Q: The target is a J domain-containing protein from the Bacteroidota/Chlorobiota group, possibly a single domain of it.
Target sequence: MRYFSGISDINSLTLIYRRLAMLNHPDMGGNPEVMKRINIEYEELKSQLKGENKENSGYSINQEVFVNKSPARIIHIGEYIIIVQSTLTNRKAIFNKKSGICLSNPELKLSTKKHIRYAGR
The binder is a minibinder of 71 residues.
Starting design, the first template: SNKIIYVFLRPDGKYVVFLVDEDGEVTRMRVNKEIRRELERYYRRQGYRVERYEGDDSDLDELKREIEASQ

Predicted starting complex, target first:
């Protein structure tokens, strides 16, 4: 691979892809053939690494999750942390992977299941 | 002093600032040495540089104001 050599995890792949896309996007004057090759290599490596990332954490990049009751998506899965971004505010929050508790606010907890109470009355 | 302010800065003016107690006695954020190292790697990959300062919560708030004023 020309653009993604030495990348062994989905998080690094995503970060480098976003940087390469920003630098080479045709709307910003980038070479369309370079951007096309970047996309091809990205998709090939993303497919390969998704299985490994799932085995390691049970989480996936872009997976819908909840910070208490607020919807968010996973943008980083590390050895010790998970970073999410709110789909409502675009704010980022960092969680201890083992505990599921936000590093800066212990009242914020990460969950993979939506809890809905219907009767509320 | 066990408290260190980490500032991650990008050339476009984006920044992240947090207070770390790497001995596990956290006053604002629960960050041990391993979590701090992972955060540092994550932000460096996004083009941030890392600066470190000894300080507490009041120093952190003042530093945020100074960074924003300089932009």
Every structure and every verdict on binding here is computed, not measured in a laboratory. The first variant carries two mutations on the binder's helix 1, Glu34Gln and Glu38Lys. What do the original residues do, and how does the variant fare?

A: In the template, binder Glu34 packs against target Tyr80. Glu38 does more: its side chain hydrogen-bonds to His76 and to the backbone of Glu79, Tyr80 and Ile81, and it also packs on Gly78, Tyr80 and Ile81. The double variant underperforms in silico, so the template stays. The model no longer settles on one way of docking, so no new contacts can be read. A likely reason is that Lys38 puts a positive charge where a negative one had been well bonded, though the pair doesn't separate the two mutations.

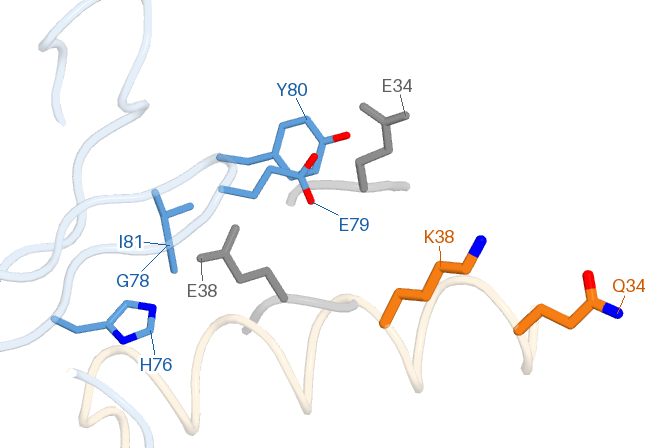
Glu34Gln and Glu38Lys laid onto the template's pose, with the old side chains in gray, the new ones in orange and target residues His76, Gly78, Glu79, Tyr80 and Ile81 in blue. Only one of the repeated predictions is pictured each time, with dashes for its possible hydrogen bonds; the description keeps to bonds found in a majority of the models.

Q: The next variant changes Leu39Phe and Tyr42Met, also on helix 1. Leu39 packs on target Ile81 and Ile94, and Tyr42 on His76 and Ile83. What happens?

A: Computed binding goes up, and both mutations carry forward. Phe39 keeps both isoleucines and adds Leu103, while Met42 keeps its two partners and adds Ile81. The binder shifts in the model: Met29, on strand 3, now reaches Ile94, but Glu38 loses its hydrogen bond to His76. The gain probably reflects broader nonpolar contact, since both new side chains are hydrophobic and the target is rich in isoleucine here.

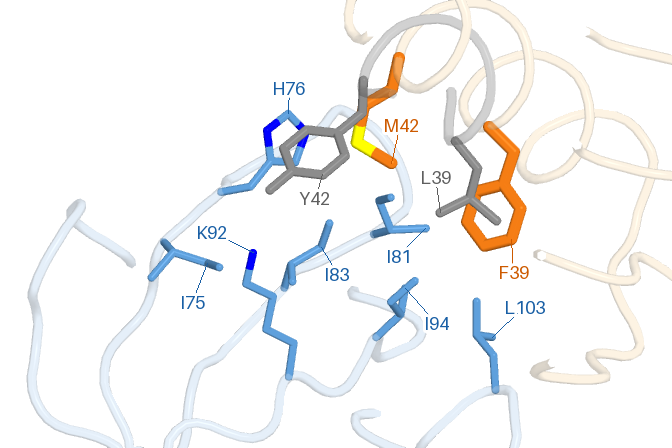
Leu39Phe and Tyr42Met beside target residues Ile81, Ile83, Ile94, Leu103 and His76.

Q: Now positions 34 and 38 change again, to Glu34Ser and Glu38Leu. In the new template, Glu34 still packs on Tyr80. Glu38 packs on Gly78, Glu79, Tyr80 and Ile81 and bonds to the backbone of Glu79 and Tyr80. Does the variant hold up?

A: It is predicted to be strongly deleterious, and the template is unchanged. Again the docked position becomes uncertain, leaving no contacts to compare. Leucine can pack but has neither charge nor a polar group to replace glutamate's hydrogen bonds, which plausibly accounts for much of the loss. Ser34 may contribute too.

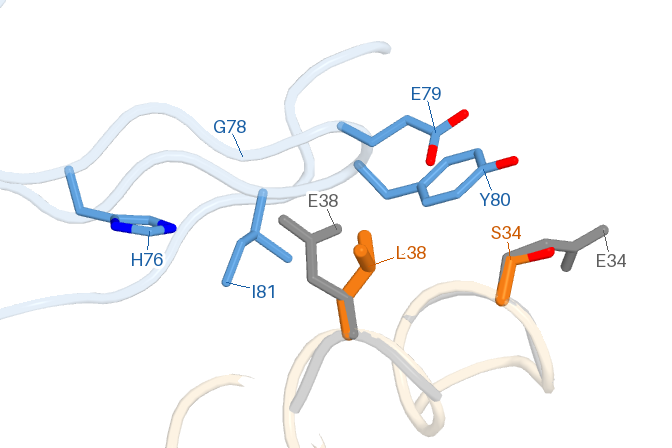
Glu34Ser and Glu38Leu laid onto the template's pose, near target residues His76, Gly78, Glu79, Tyr80 and Ile81.

Q: Next come Phe39Leu, which restores the original residue, and Ser70Ala on helix 2. Phe39 packs on Ile81, Ile94 and Leu103; Ser70 has no steady contact with the target. What is the effect?

A: The variant outperforms the template in silico and replaces it, so Leu39 and Ala70 are both kept. Leu39 itself now packs only on Ile94, yet its neighbors gain: Val31 meets Leu103 and Tyr43 meets Ile94. Perhaps the smaller leucine lets them come closer. Ala70 still touches nothing on the target, and its share of the gain is unknown.

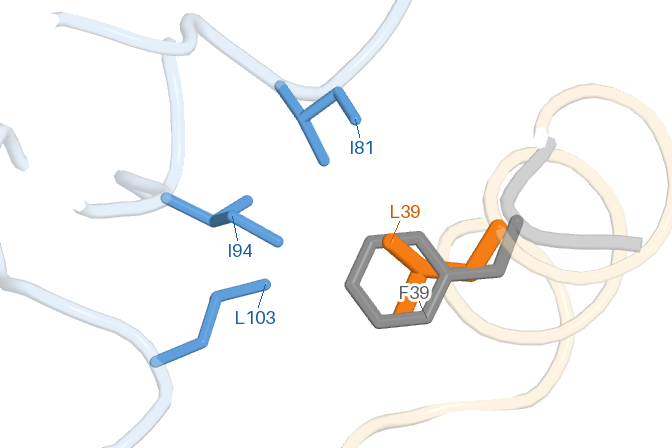
Phe39Leu beside target residues Ile81, Ile94 and Leu103.

Q: Another original residue returns in Met42Tyr, paired with Lys64Gln on helix 2. Met42 packs on His76, Ile81 and Ile83, while Lys64 has no steady target contact. How does this pair score?

A: Both mutations are expected to help as a pair, and both enter the template. Tyr42 packs on His76 and Ile83. Around it, Glu38 regains its hydrogen bond to His76 and Leu39 regains Ile81, while Val31 loses Leu103 and Glu38 loses its packing on Glu79. The recovered polar contact may outweigh those losses. Gln64 stays clear of the target, and nothing isolates its effect.

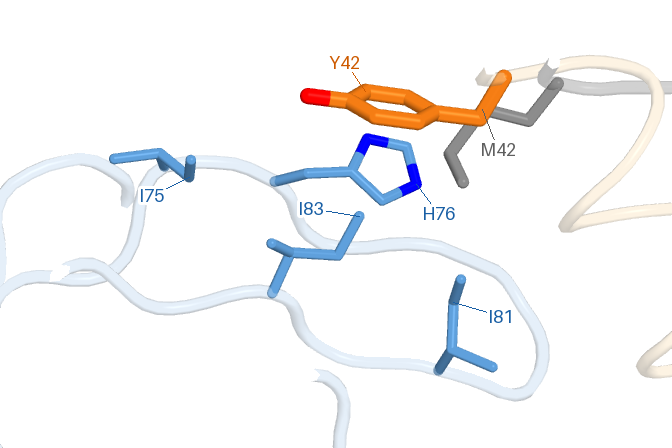
Met42Tyr beside target residues Ile75, His76, Ile81 and Ile83.

Q: With that template, the next variant has Glu34Asp and Leu39Tyr. Glu34 packs on Tyr80, and Leu39 on Ile81 and Ile94. What does the prediction say?

A: Computed binding goes down sharply, and neither mutation is kept. Asp34 still packs on Tyr80, but Tyr39 keeps only Ile94 and loses Ile81. Phenylalanine was accepted at position 39 in an earlier template, so ring size alone is a poor explanation; tyrosine's polar hydroxyl among isoleucines is a likelier one.

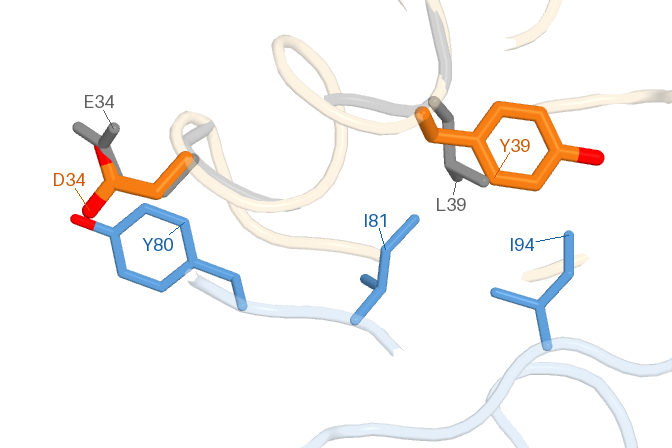
Glu34Asp and Leu39Tyr, with the old binder laid onto the new pose, near target residues Tyr80, Ile81 and Ile94.

Q: Two charge changes follow: Arg28Glu on strand 3 and Ala69Glu on helix 2. Arg28 only grazes Leu103 and Ser104, and Ala69 has no steady contact. Do they matter?

A: Together they are predicted to be neutral, so the template stands. Glu28 grazes the same two residues and Glu69 remains free of the target. With so little contact at either site, even reversing a charge probably changes little.

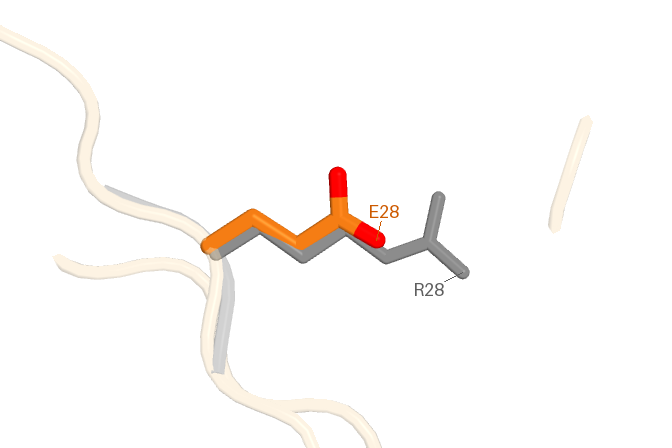
Arg28Glu on strand 3, where no target residue is close enough to be drawn.

Q: What about Glu34Tyr with Tyr42Trp? The old residues pack on Tyr80 and on His76 and Ile83, respectively.

A: The variant performs on a par with the template, which is retained. Tyr34 still packs on Tyr80. Trp42 makes more contacts, adding Ile75 and Lys92 to His76 and Ile83, plus a hydrogen bond to His76. The extra contacts bring no predicted gain, and the model doesn't show why. Both positions do appear to accept a large aromatic side chain.

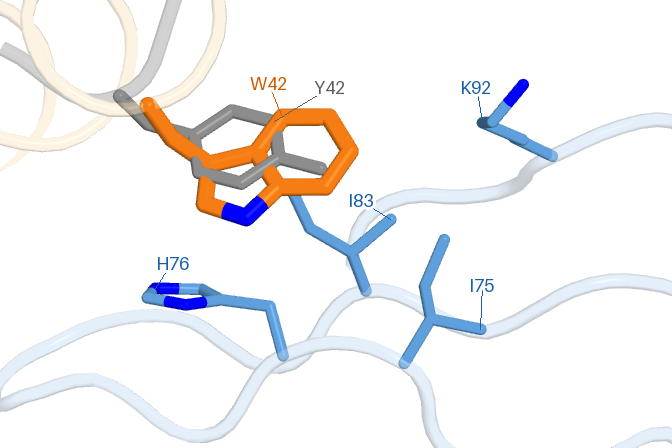
Tyr42Trp beside target residues Ile75, His76, Ile83 and Lys92.

Q: The next pair is Leu39Asp and Tyr42Ser. It replaces the leucine on Ile81 and Ile94 and the tyrosine on His76 and Ile83. What follows?

A: This variant underperforms by a wide margin in silico, and the template holds. The binder docks differently, and neither Asp39 nor Ser42 keeps a steady target contact. Both substitutions are smaller and more polar, a poor match for a largely nonpolar surface, though their separate costs can't be told apart.

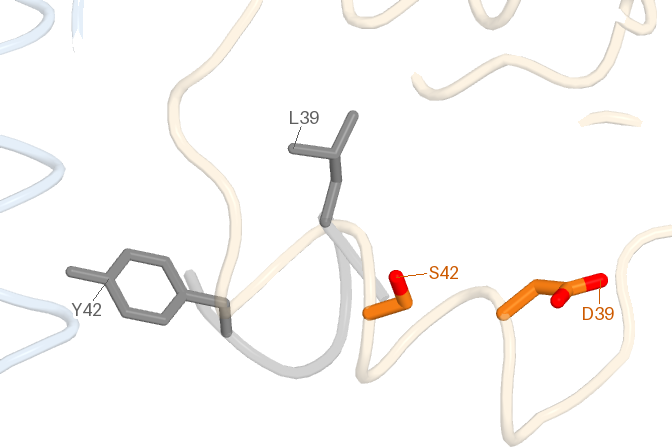
Leu39Asp and Tyr42Ser, with the old binder laid onto the new pose and no target residue close enough to be drawn.

Q: Arg28Glu comes back, this time with Glu34Lys. Arg28 grazes Leu103 and Ser104; Glu34 packs on Tyr80. Does reversing both charges change the result?

A: No real change is predicted, and the template remains. Glu28 sits as lightly as arginine did, and Lys34 still packs on Tyr80. Contact with Tyr80 seems not to depend on a negative charge at position 34.

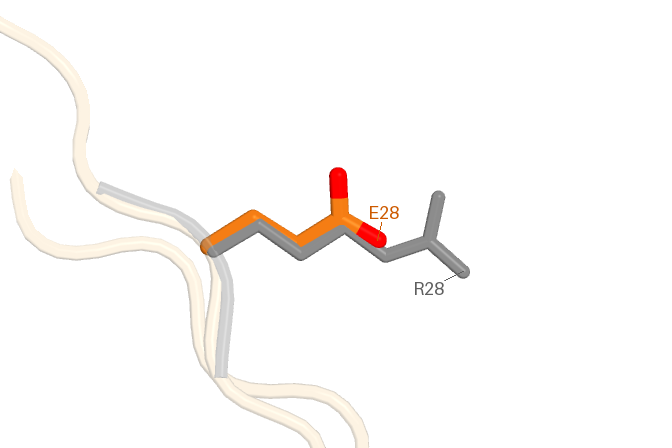
Arg28Glu, with no target residue close enough to be drawn.

Q: Now Glu38Gln and Tyr42Met. Glu38 bonds to His76 and to the backbone of Glu79, Tyr80 and Ile81, and packs on Gly78 and Ile81. Tyr42 packs on His76 and Ile83. How does the variant do?

A: The pair is expected to hurt badly, so neither mutation is adopted. The model can't place the binder with confidence, and the new contacts are unreadable. Glutamine is close to glutamate in size but uncharged, so the lost negative charge is a reasonable suspect. Met42 was part of better-ranked designs earlier, but it may still add to the loss here.

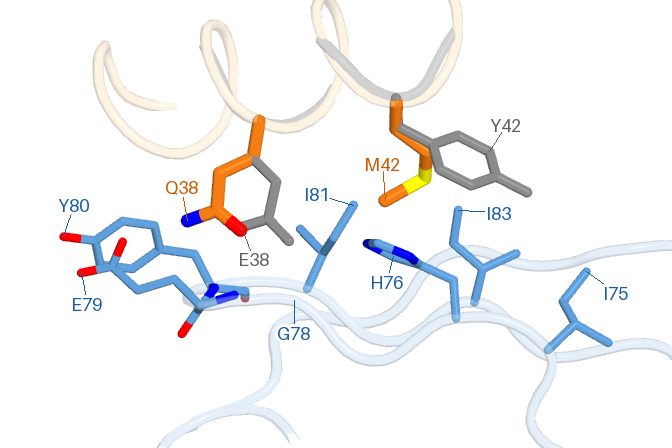
Glu38Gln and Tyr42Met laid onto the template's pose, near target residues His76, Glu79, Tyr80, Ile81 and Ile83.

Q: Ile35Pro and Glu38Tyr are next. Ile35, also on helix 1, packs on Tyr80, Ile81 and Leu103, and Glu38 has the same contacts as before. What is the outcome?

A: Predicted binding falls steeply, and the template is kept. No reliable docked position emerges. Proline tends to disrupt a helix, and tyrosine lacks glutamate's charge; either could be damaging, and the result doesn't divide the blame.

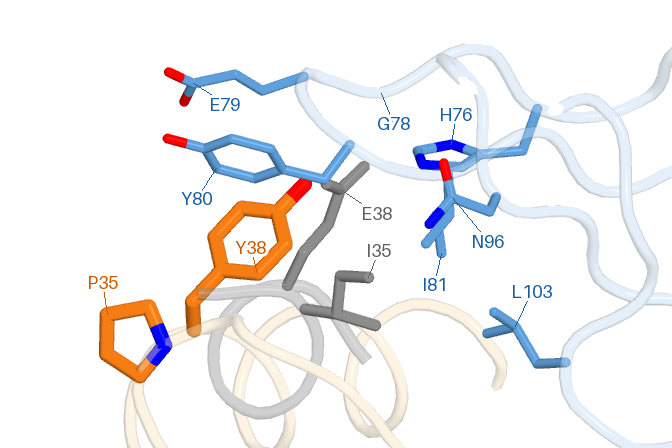
Ile35Pro and Glu38Tyr laid onto the template's pose, near target residues His76, Tyr80, Ile81 and Leu103.

Q: A gentler-looking pair is Leu19Ile, on strand 2, with Glu34Asp. Leu19 lies at the fringe of Ile94, and Glu34 packs on Tyr80. Is there an effect?

A: The prediction is neutral, and the template doesn't change. Ile19 and Asp34 keep the contacts of the residues they replace, in line with how closely each resembles its predecessor. This also shifts suspicion for the earlier Glu34Asp and Leu39Tyr failure toward Tyr39.

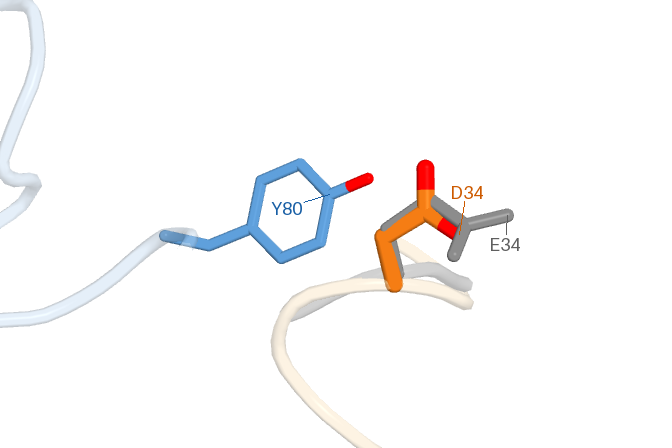
Glu34Asp beside target residue Tyr80.

Q: Lys33Glu, at the start of helix 1, is combined with Ala69Glu. Neither original residue has a steady target contact. What does the pair do?

A: Computed binding stays about level, so the template is retained. Neither glutamate gains a steady contact. Both sites seem to lie far enough from the target for added negative charge to matter little.

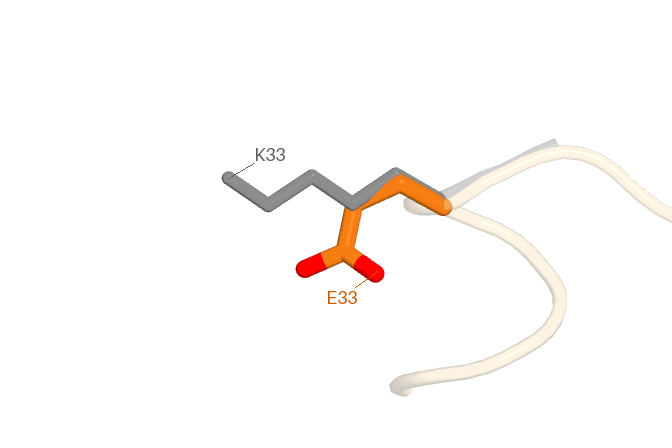
Lys33Glu on helix 1, with no target residue close enough to be drawn.

Q: Then Leu19Phe and Tyr42Asn. Leu19 only skims Ile94, while Tyr42 packs on His76 and Ile83. Where does this lead?

A: To a strongly deleterious prediction, with the template unchanged. The binder adopts a different pose in which Phe19 packs on His76, Ile81 and Ile83, and Asn42 on Tyr80. Phe19 thus takes over partners that belonged to helix 1. Asparagine is smaller than tyrosine and has no aromatic ring, which may weaken the original anchor, but Phe19 could equally drive the change.

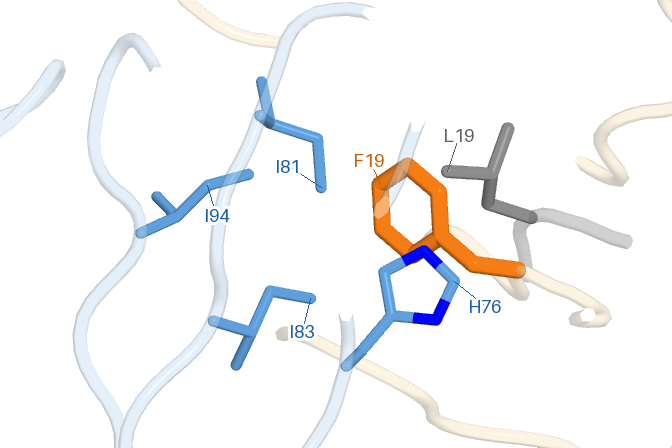
Leu19Phe, with the old binder laid onto the new pose, near target residues His76, Ile81, Ile83 and Ile94.

Q: Glu38Tyr returns, now beside Leu39Lys. Glu38 holds its hydrogen bonds to His76 and the nearby backbone, and Leu39 packs on Ile81 and Ile94. What is predicted?

A: The variant falls far short of the template in silico, and neither change is carried forward. Its docked position is too uncertain to give contacts. The pair removes a bonded negative charge and sets a positive one among isoleucines, and both are plausible causes.

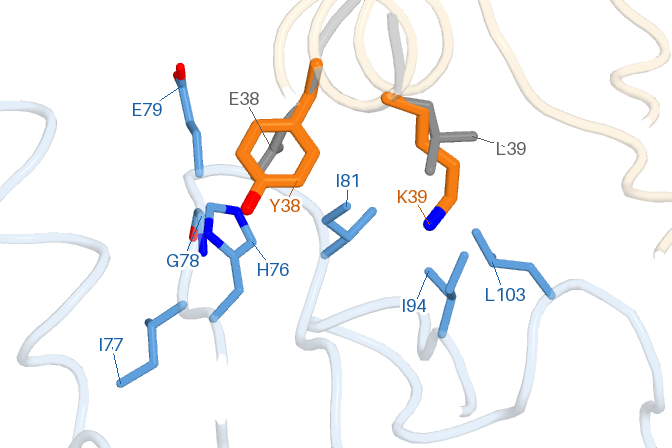
Glu38Tyr and Leu39Lys laid onto the template's pose, near target residues His76, Gly78, Glu79, Ile81 and Ile94.

Q: And Ile35Tyr with Leu39Tyr? Ile35 packs on Tyr80, Ile81 and Leu103, and Leu39 on Ile81 and Ile94.

A: Both are expected to hurt in combination, and by a large amount; the template stays. The model again finds no dependable pose. Two polar hydroxyls replace purely nonpolar side chains, which may suit this surface poorly. Tyr39 is in both failing pairs that contain it, whereas Tyr35 appears only here.

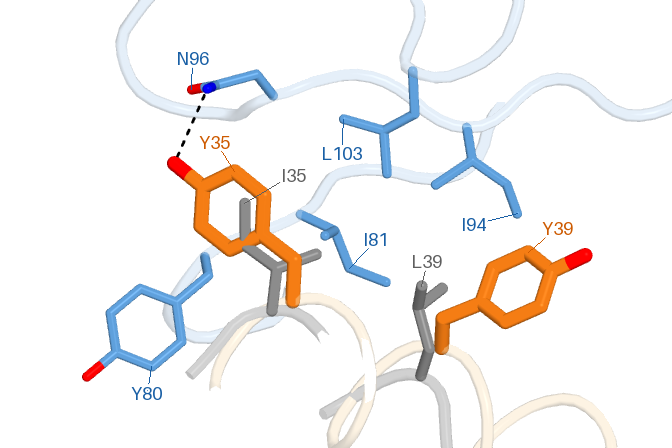
Ile35Tyr and Leu39Tyr near target residues Tyr80, Ile81, Ile94 and Leu103.

Q: No variants remain. Which design ranks best, and how does it differ from the start?

A: The best is the template formed by Met42Tyr and Lys64Gln, and it is predicted to outperform the start by a large margin. Positions 39 and 42 are back to their original residues, so the net differences are only Ser70Ala and Lys64Gln.
Final design: SNKIIYVFLRPDGKYVVFLVDEDGEVTRMRVNKEIRRELERYYRRQGYRVERYEGDDSDLDELQREIEAAQ

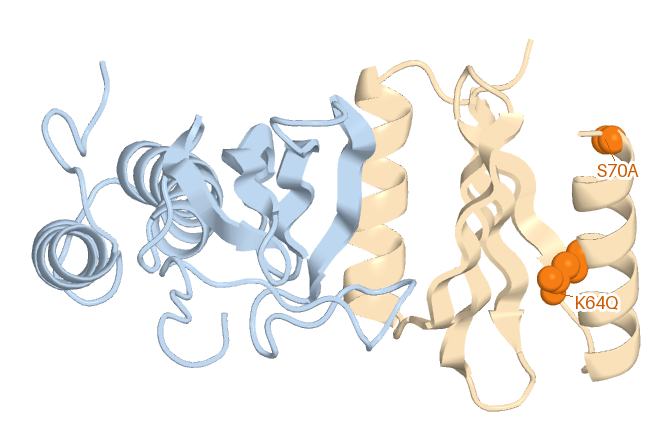
The whole final complex, with the target in pale blue, the binder in pale orange and the side chains that differ from the start as orange spheres.

Q: Neither of those residues touches the target steadily. What explains the gain, and what does this target want from a binder?

A: The contacts don't fully explain it. In the final model Met29 packs on Ile94 and Leu103 as well as Ser104, Ile35 adds Tyr80, and Tyr43 adds Ile94, but how two distant changes would bring this about isn't shown. Neither was tested alone.

The clearer lessons lie on helix 1. The predictions favor glutamate at position 38, bonded to His76 and the backbone of the loop around Tyr80. Lysine, leucine, glutamine and tyrosine there all appear in losing variants, always with a partner mutation, and all lack the negative charge.

Position 39 favors a nonpolar side chain against Ile81 and Ile94. Leucine serves best, and phenylalanine was accepted in an earlier template. Tyrosine, aspartate and lysine are best avoided, with tyrosine the best supported case.

Position 42 favors a sizeable side chain over His76 and Ile83. Tyrosine is the safe choice, tryptophan looks equivalent, and methionine gave mixed results. Serine and asparagine appear only in failing pairs.

At position 35, isoleucine fits against Tyr80, Ile81 and Leu103. Proline and tyrosine both coincide with large losses, though neither was isolated.

Position 34 is forgiving: aspartate, tyrosine and lysine all keep the packing on Tyr80 in variants that hold level. Positions 28, 33 and 69 tolerate a change of charge, and position 19 tolerates isoleucine, while phenylalanine there comes with a changed pose. The predictions therefore favor protecting 35, 38, 39 and 42 first, and exploring elsewhere.